The site on this STAS/SEC14 domain-containing protein from Alphaproteobacteria poses a mixed chemical problem. Its helices display leucine, valine, methionine and tyrosine side chains among acids and arginines, so a partner has to cover nonpolar surface without stranding the charges nearby. The binder here is a minibinder of 94 residues. Every structure is a prediction, and every judgment about binding is drawn from those models, with nothing measured in the lab.

Target sequence: MPVHWTIEPDRDLVTVVAEGEVTCSELVAMVDALHERDAHGYRKLYDGGRSIMRMTQDEVLLLGVYMRAEHARSPMGPMAAILPEVDSEILARLLGMVALADRPFRLFAKRERALKWLLALPPARHPSERVGQ

Starting binder sequence: MRISKELFSRENLKRVLKEIRIEIKIFDVILDHLDKTDEEEGVLEIDLNKVSGKGSKKKRILRFRLKKDDKSQIKLQRKSLKKIKKDVEKILKQ

A model of the two together, with the target as the first chain:
């Protein structure tokens, strides 16, 4: 099981743990599942420190614009991510797409600091509050 | 790159295409800035409403911390997005 996640509604928090090989389809499925469970606006902690991304540069860009499309449709909460060192070039591309969107996104080396930063931020507003944009 | 119809629904692909077009325009603004500036690094603010062409009353400012060295990578990413755009357009015409 390369990607699994837990939802803590009392903290408006989703924790994702990725271990092993991760594909674009798995990350898209995660985004869709969180939206279906009405958790798209929660804070997101992505811990992929023990993962291997099996994604091309084009797939990373595609995932990035998909996440922006989902955010435009229904606001997504802030995200803190832990990525393996071998993905530094992919990291730069993710910063160009996600960190420059209308929501907080930050990379961290360790879960504790990521969680501290993330919990200091509010989750996203309910989608109905964006009607009329 | 191969975009599977099972990866994205047709409706999702339409939304993705809209965002690809916006992102390409954002990259165009960034590249034009990097061509004109003499500074090795700085901050560029882009009004998303002006780039998207939507008259939203809510102010949406994107901020980019840029270096001159970013130009080559941004050009590569823009080229990739244009190829992805063509692939998505082809799927949607089927």
């Amino acid at each position: 099981m390369p990607v699994h996640w837990t939802i803590e509604p009392d903290r408006d928090l989703v924790t994702v743990v990725a271990e092993g090989e991760v594909t674009c389809s798995e990350l898209v499925a995660m985004v869709d599942a969180l939206h279906e469970r009405d958790a798209h606006g929660y804070r997101k902690l992505y811990d992929g420190g023990r993962s291997i991304m099996r994604m091309t540069q084009d797939e990373v860009l595609l995932l990035g614009v998909y996440m922006r499309a989902e955010h435009a449709r229904s606001p997504m909460g802030p995200m803190a991510a832990i990525l393996p060192e071998v993905d530094s070039e992919i990291l730069a591309r993710l910063l160009g797409m996600v960190a420059l969107a209308d929501r907080p996104f930050r990379l961290f080396a360790k879960r504790e600091r990521a969680l501290k930063w993330l919990l200091a931020l509010p989750p996203a507003r309910h989608p109905s509050e964006r009607v009329g944009q | 790159m191969r975009i599977s119809k099972e990866l994205f629904s047709r409706e999702n692909l339409k939304r993705v295409l809209k965002e690809i077009r916006i992102e390409i325009k954002i990259f165009d603004v960034i590249l034009d800035h990097l061509d004109k500036t003499d500074e090795e690094e700085g901050v560029l603010e882009i009004d998303l409403n002006k780039v998207s062409g939507k008259g939203s009353k809510k102010k949406r400012i994107l901020r980019f911390r840029l270096k001159k060295d970013d130009k080559s990578q941004i050009k590569l990413q823009r080229k990739s997005l244009k190829k992805i755009k063509k692939d998505v357009e082809k799927i949607l015409k089927q």

In the starting model, the binder's N-terminal loop and first helix lie along target residues that include Leu62, Val65, Tyr66 and Arg68. Its third helix meets target Asp58 and Leu61, while its second strand and the preceding loop reach target Ala101 and Asp102. Each design makes one mutation in the current lead, initially the starting binder, and is compared with that lead.

The first design, p.Ile26Trp, changes a residue in the binder's first helix that only grazes target Arg68. It scores below the current lead. The tryptophan rests against target Arg68 and Ala101, and elsewhere binder Lys67 comes close to target Arg93. The bulky ring may force an adjustment that brings these like charges together, offsetting the added contact.

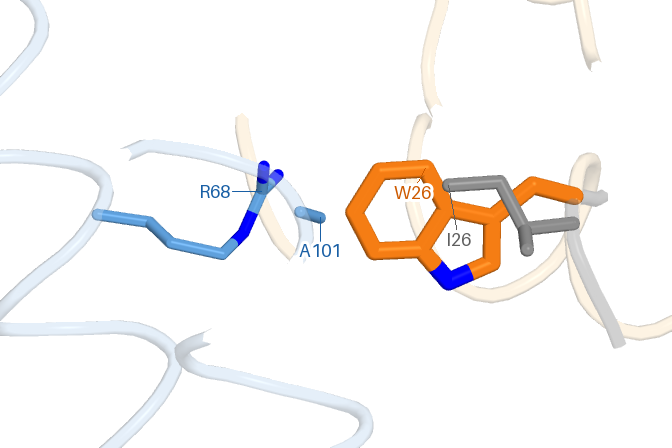
The p.Ile26Trp mutation beside target Arg68 and Ala101, with the old side chain in gray, the new one in orange and target residues in blue. Only one of the repeated predictions is pictured each time, with dashes for its possible hydrogen bonds; the text counts only contacts that most of the models share.

In the same helix, p.Glu19Asp shortens an acid that lies against target Arg68 and Ala69 and forms a salt bridge with the arginine. The mutation is predicted to be severely damaging. Aspartate keeps only the Ala69 contact, and the binder shifts, losing the contact of its Met1 with target Asp58, the hydrogen bond from its Asn12 to target Tyr66, and the packing of its Arg15 on target Arg73. Since the charge is unchanged, glutamate's extra methylene probably provides reach and packing that help seat the helix.

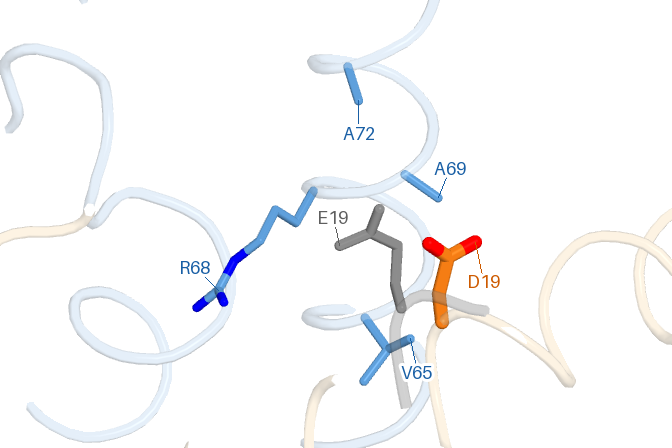
Position 19 in p.Glu19Asp, with target Val65, Arg68, Ala69 and Ala72.

With p.Ile26Val, the isoleucine at the fringe of target Arg68 loses a methyl group. This design ranks level with the current lead. Valine makes no lasting target contact, binder Leu62 picks up target Arg68, and the salt bridge from binder Glu19 to that arginine disappears. Position 26 seems to accept a smaller aliphatic residue more readily than a large ring, and the Glu19 bridge can apparently lapse at little cost.

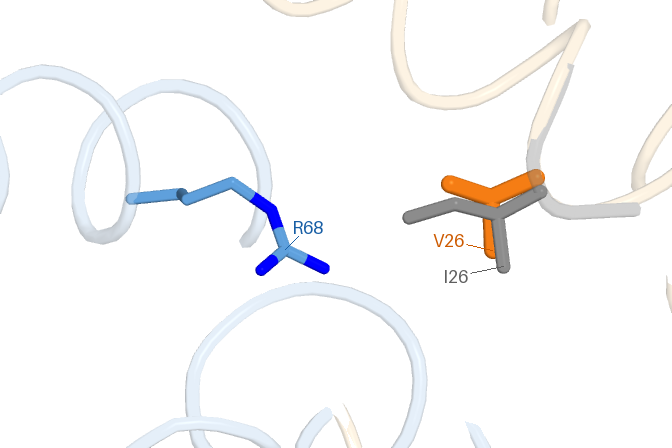
The p.Ile26Val mutation next to target Arg68.

In the binder's third helix, p.Gln73Lys puts a positive charge in place of an amide that just brushes target Gln57. It is predicted to be tolerated, with no real gain. The lysine finds no stable partner on the target, and the bridge between binder Glu19 and target Arg68 is again absent. The glutamine presumably contributes too little in this design to be missed.

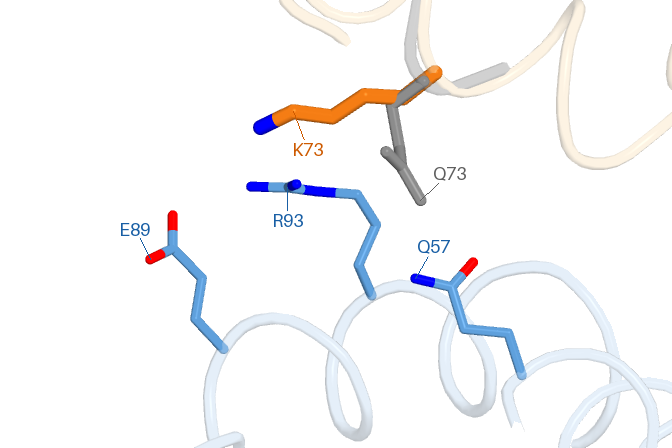
Position 73 in p.Gln73Lys, with target Gln57, Glu89 and Arg93.

The mutation p.Arg60Lys alters a binder loop residue that forms a salt bridge with target Asp102. The ranking is essentially unchanged. Lysine still lies against Asp102, although without the bridge. A long, positive side chain near the acid may be enough here, whatever the exact pairing geometry.

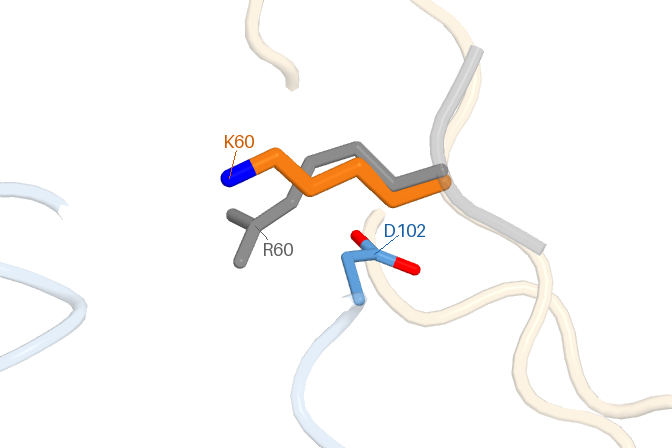
The p.Arg60Lys mutation facing target Asp102.

Back in the first helix, p.Glu23Asp shortens the binder's other acid paired with target Arg68. The design ranks worse than the current lead. Aspartate preserves the salt bridge, so the contacts do not explain the decline. One possibility is that aspartate, a poorer helix former than glutamate, holds the same pairing with more strain.

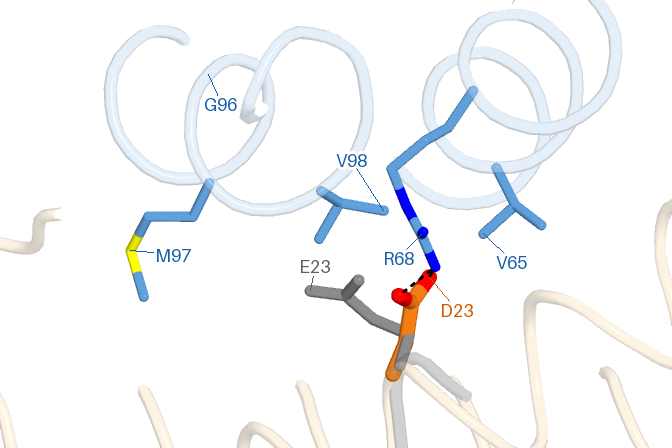
Position 23 in p.Glu23Asp, with target Val65, Arg68, Gly96, Met97 and Val98.

At the binder's N-terminus, p.Met1Gln replaces a methionine lying against target Asp58 and Glu59. The mutation is predicted to be neutral. Glutamine holds no persistent contact with the target. Chain ends are often mobile, which may be why giving up this packing costs so little.

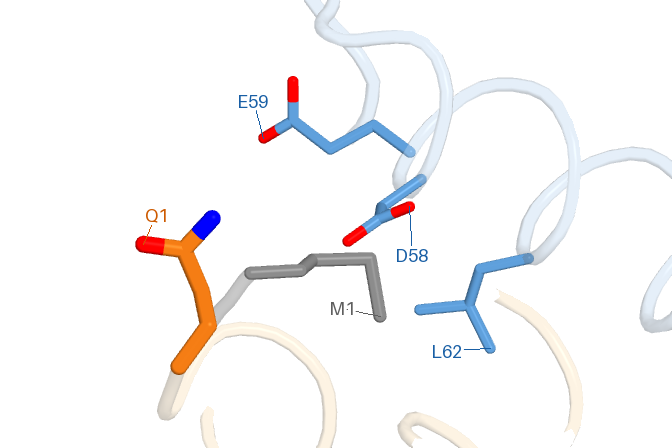
The p.Met1Gln mutation near target Asp58, Glu59 and Leu62.

In the binder's second helix, p.Leu48Ile moves the branch point of a side chain that scarcely reaches target Arg68. It scores on a par with the current lead. Isoleucine stays just as marginal, and binder Glu19 once more loses its bridge to Arg68. An exchange of similar hydrophobic residues this far out probably has little bearing on the interface.

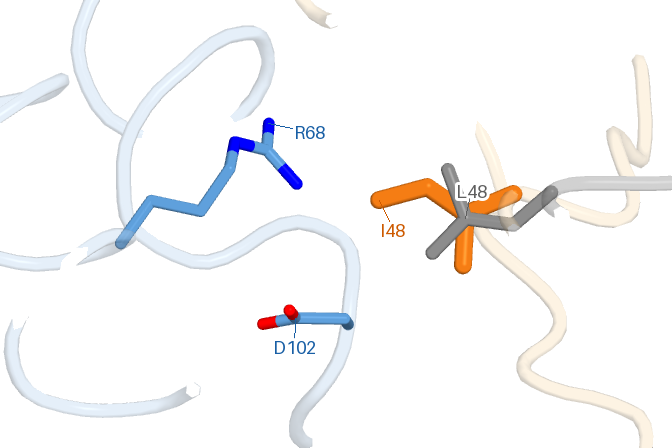
Position 48 in p.Leu48Ile, with target Arg68 and Asp102.

The design p.Phe8His changes a ring in the binder's N-terminal loop that nestles against target Val28, Leu62 and Tyr66. It scores far below the current lead. The prediction yields no reliable placement of the binder, so no new contacts can be assigned. Histidine is aromatic but smaller and much more polar, and it is likely a poor substitute on this nonpolar patch.

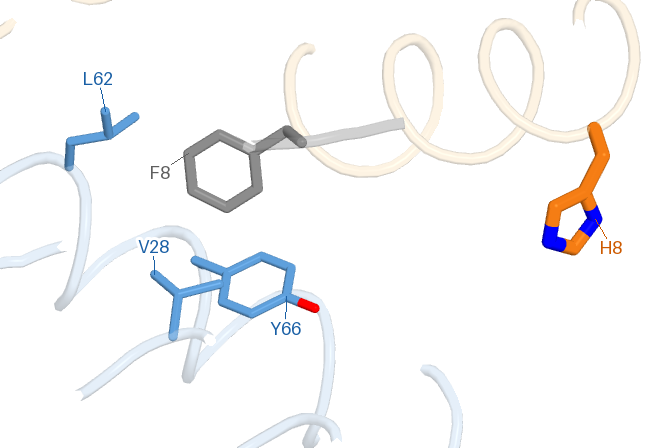
The p.Phe8His variant laid onto the current lead's pose, with target Val28, Leu62 and Tyr66.

At the same position, p.Phe8Lys swaps the ring on target Val28, Leu62 and Tyr66 for a flexible, charged chain. This mutation is predicted to be damaging. Lysine does not settle on the target, and the binder moves, losing the contact of its Leu7 with target Ser25 and the hydrogen bond from its Asn12 to target Tyr66. Both substitutions suggest that phenylalanine anchors this end of the binder through hydrophobic packing, though the contacts do not show why histidine fares worse than lysine.

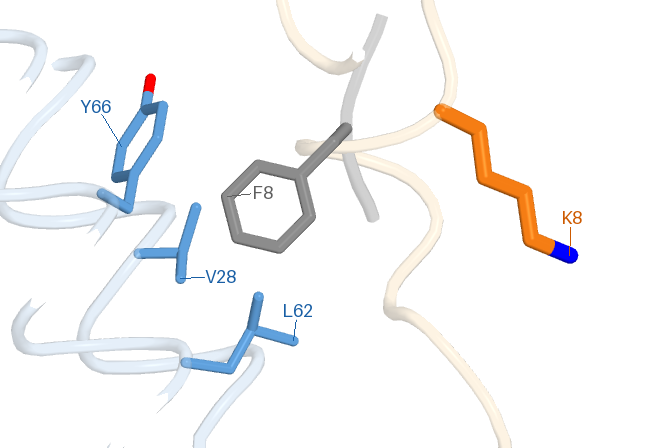
The p.Phe8Lys mutation with target Val28, Leu62 and Tyr66.

On the binder's second strand, p.Ile61Leu changes a residue with only a glancing approach to target Asp102. The design ranks neither better nor worse. Leucine remains equally peripheral, and the salt bridge from binder Glu19 to target Arg68 drops out. The target probably sees too little of this side chain to distinguish the isomers.

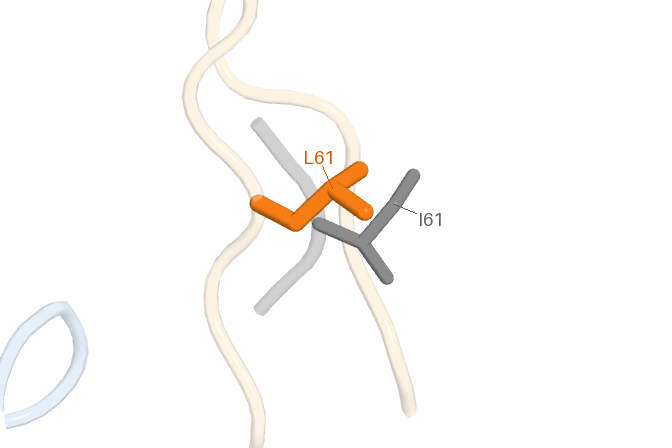
The p.Ile61Leu mutation, with no target residue near enough to be drawn.

In the first helix, p.Asn12Gln lengthens an amide that both hydrogen-bonds to target Tyr66 and lies against it. The design scores above the current lead. Glutamine makes the same kinds of contact with the same tyrosine, so no new partner accounts for the gain. Its longer reach may allow a more relaxed hydrogen bond, and it generally suits a helix better than asparagine does. The mutation is carried forward into the current lead.

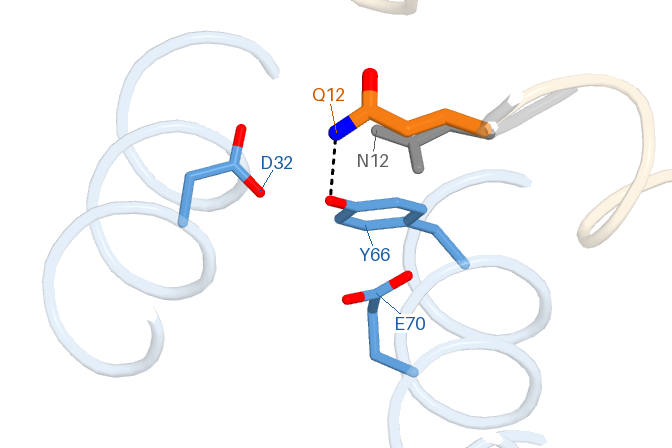
Position 12 in p.Asn12Gln, with target Asp32, Tyr66 and Glu70.

The mutation p.Leu66Ala trims a residue on the binder's second strand that lightly touches target Arg93 and Met97. It ranks worse than the current lead, which now contains Gln12. Alanine has no steady hold on the target, and along the strand binder Leu62 loses target Asp102 while binder Phe64 loses target Ala101. The leucine may help hold the strand in place, a role that its faint direct contacts would understate.

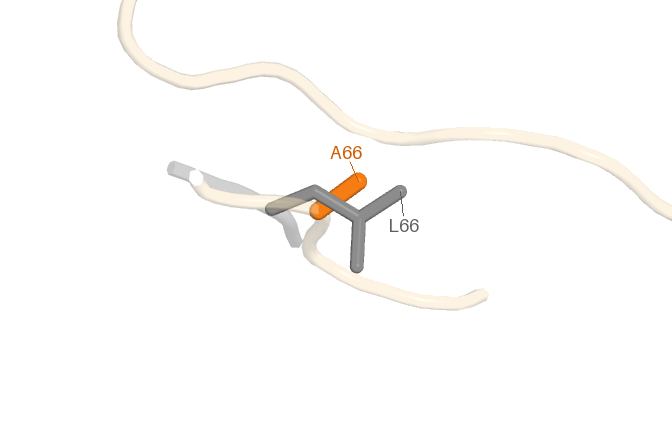
The p.Leu66Ala mutation, with the old binder laid onto the new pose and no target residue close enough to draw.

In the third helix, p.Gln77Trp replaces a glutamine that, in the current lead, rests on target Leu94. The mutation is predicted to be advantageous. Tryptophan spreads across target Leu61, Arg93, Leu94 and Met97 and hydrogen-bonds to target Gln57, while binder Ile3 regains its contact with target Leu62. The indole likely suits this spot because its broad face covers nonpolar side chains while its NH can serve a polar neighbor. Trp77 joins Gln12 in the current lead.

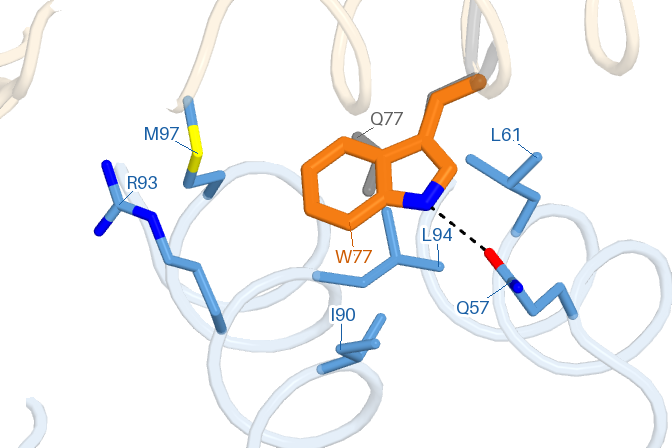
The p.Gln77Trp mutation with target Gln57, Leu61, Ile90, Arg93, Leu94 and Met97.

The design p.Leu48Tyr puts an aromatic ring in place of the second-helix leucine at the edge of target Arg68. It scores about the same as the current lead. Tyrosine only skims target Arg68 and Ala72. Elsewhere, binder Glu19 meets target Val65, binder Arg60 meets target Ala72, and binder Arg63 forms a backbone-to-backbone hydrogen bond with target Ala101. These additions bring no clear benefit, and as with isoleucine, position 48 appears too peripheral to matter much. The mutation is not kept.

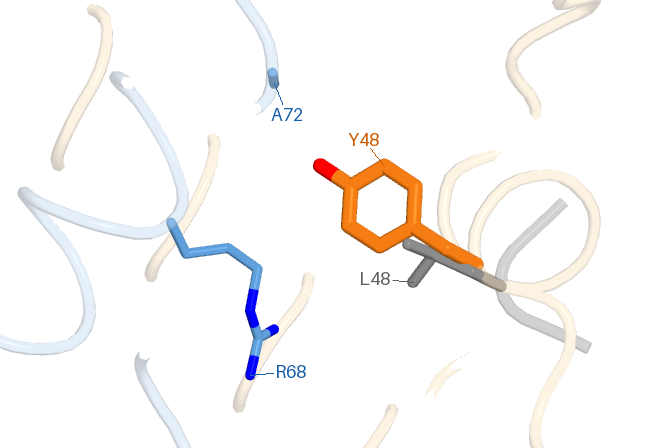
Position 48 in p.Leu48Tyr, with target Arg68 and Ala72.

In the third helix, p.Ser80Thr adds a methyl group to a serine that hydrogen-bonds to target Asp58. The change is predicted to be tolerated, leaving the current lead in place. Threonine hydrogen-bonds to target Gln57 instead and lies against target Asp58 and Leu61. Binder Glu23 also gains target Val65, and binder Ile84 gains target Leu62. The exchange of polar partners and the extra packing seem to amount to an even trade.

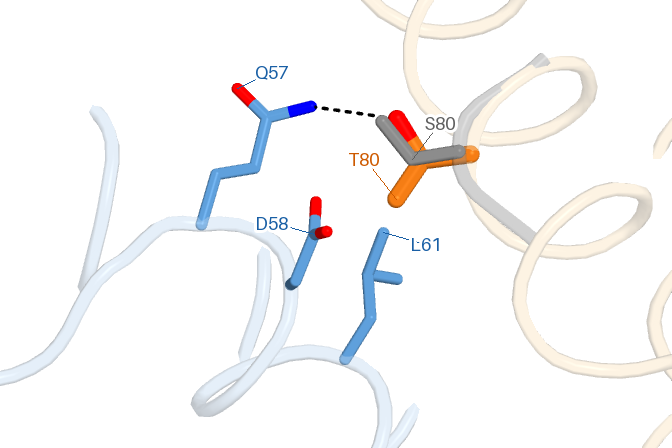
The p.Ser80Thr mutation with target Gln57, Asp58 and Leu61.

The best design overall combines p.Asn12Gln and p.Gln77Trp. It ranks far better than the starting binder, and its interface is predicted with confidence.

Final binder sequence: MRISKELFSREQLKRVLKEIRIEIKIFDVILDHLDKTDEEEGVLEIDLNKVSGKGSKKKRILRFRLKKDDKSQIKLWRKSLKKIKKDVEKILKQ

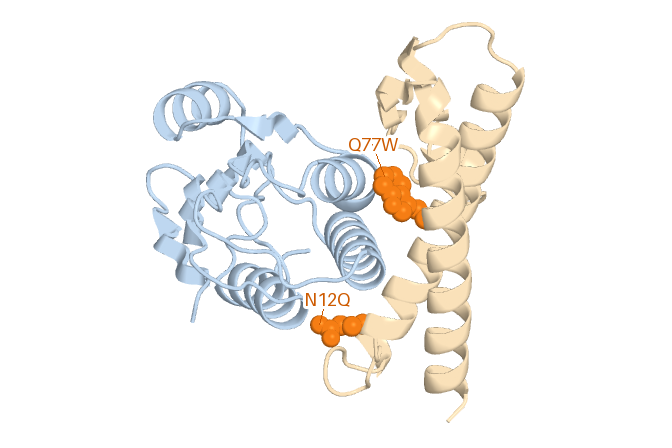
The whole final complex, with the target in pale blue, the binder in pale orange and the side chains that differ from the start as orange spheres.

For this target, the predictions favor large hydrophobic rings at two places on the binder: phenylalanine at position 8, against target Val28, Leu62 and Tyr66, and tryptophan at position 77, over target Leu61, Leu94 and Met97 with a hydrogen bond to Gln57. Along the first helix they favor the longer polar side chains, with glutamine at 12 for target Tyr66 and glutamate at 19 and 23 beside target Arg68. Glu23 is salt-bridged in the final model while Glu19 only packs, so length appears to matter beyond charge pairing. Leucine is preferred to alanine at binder position 66, probably to support the strand that meets target Ala101 and Asp102.

Binder positions 1, 48, 60, 61, 73 and 80 accept the substitutions tried without a predicted gain. The models argue against histidine or lysine at 8, aspartate at 19 or 23, and tryptophan at 26, where a modest aliphatic residue is sufficient. They also show that extra contacts alone are a poor guide, since added bulk pays off on the nonpolar patch around target Leu94 but not at the margins of target Arg68.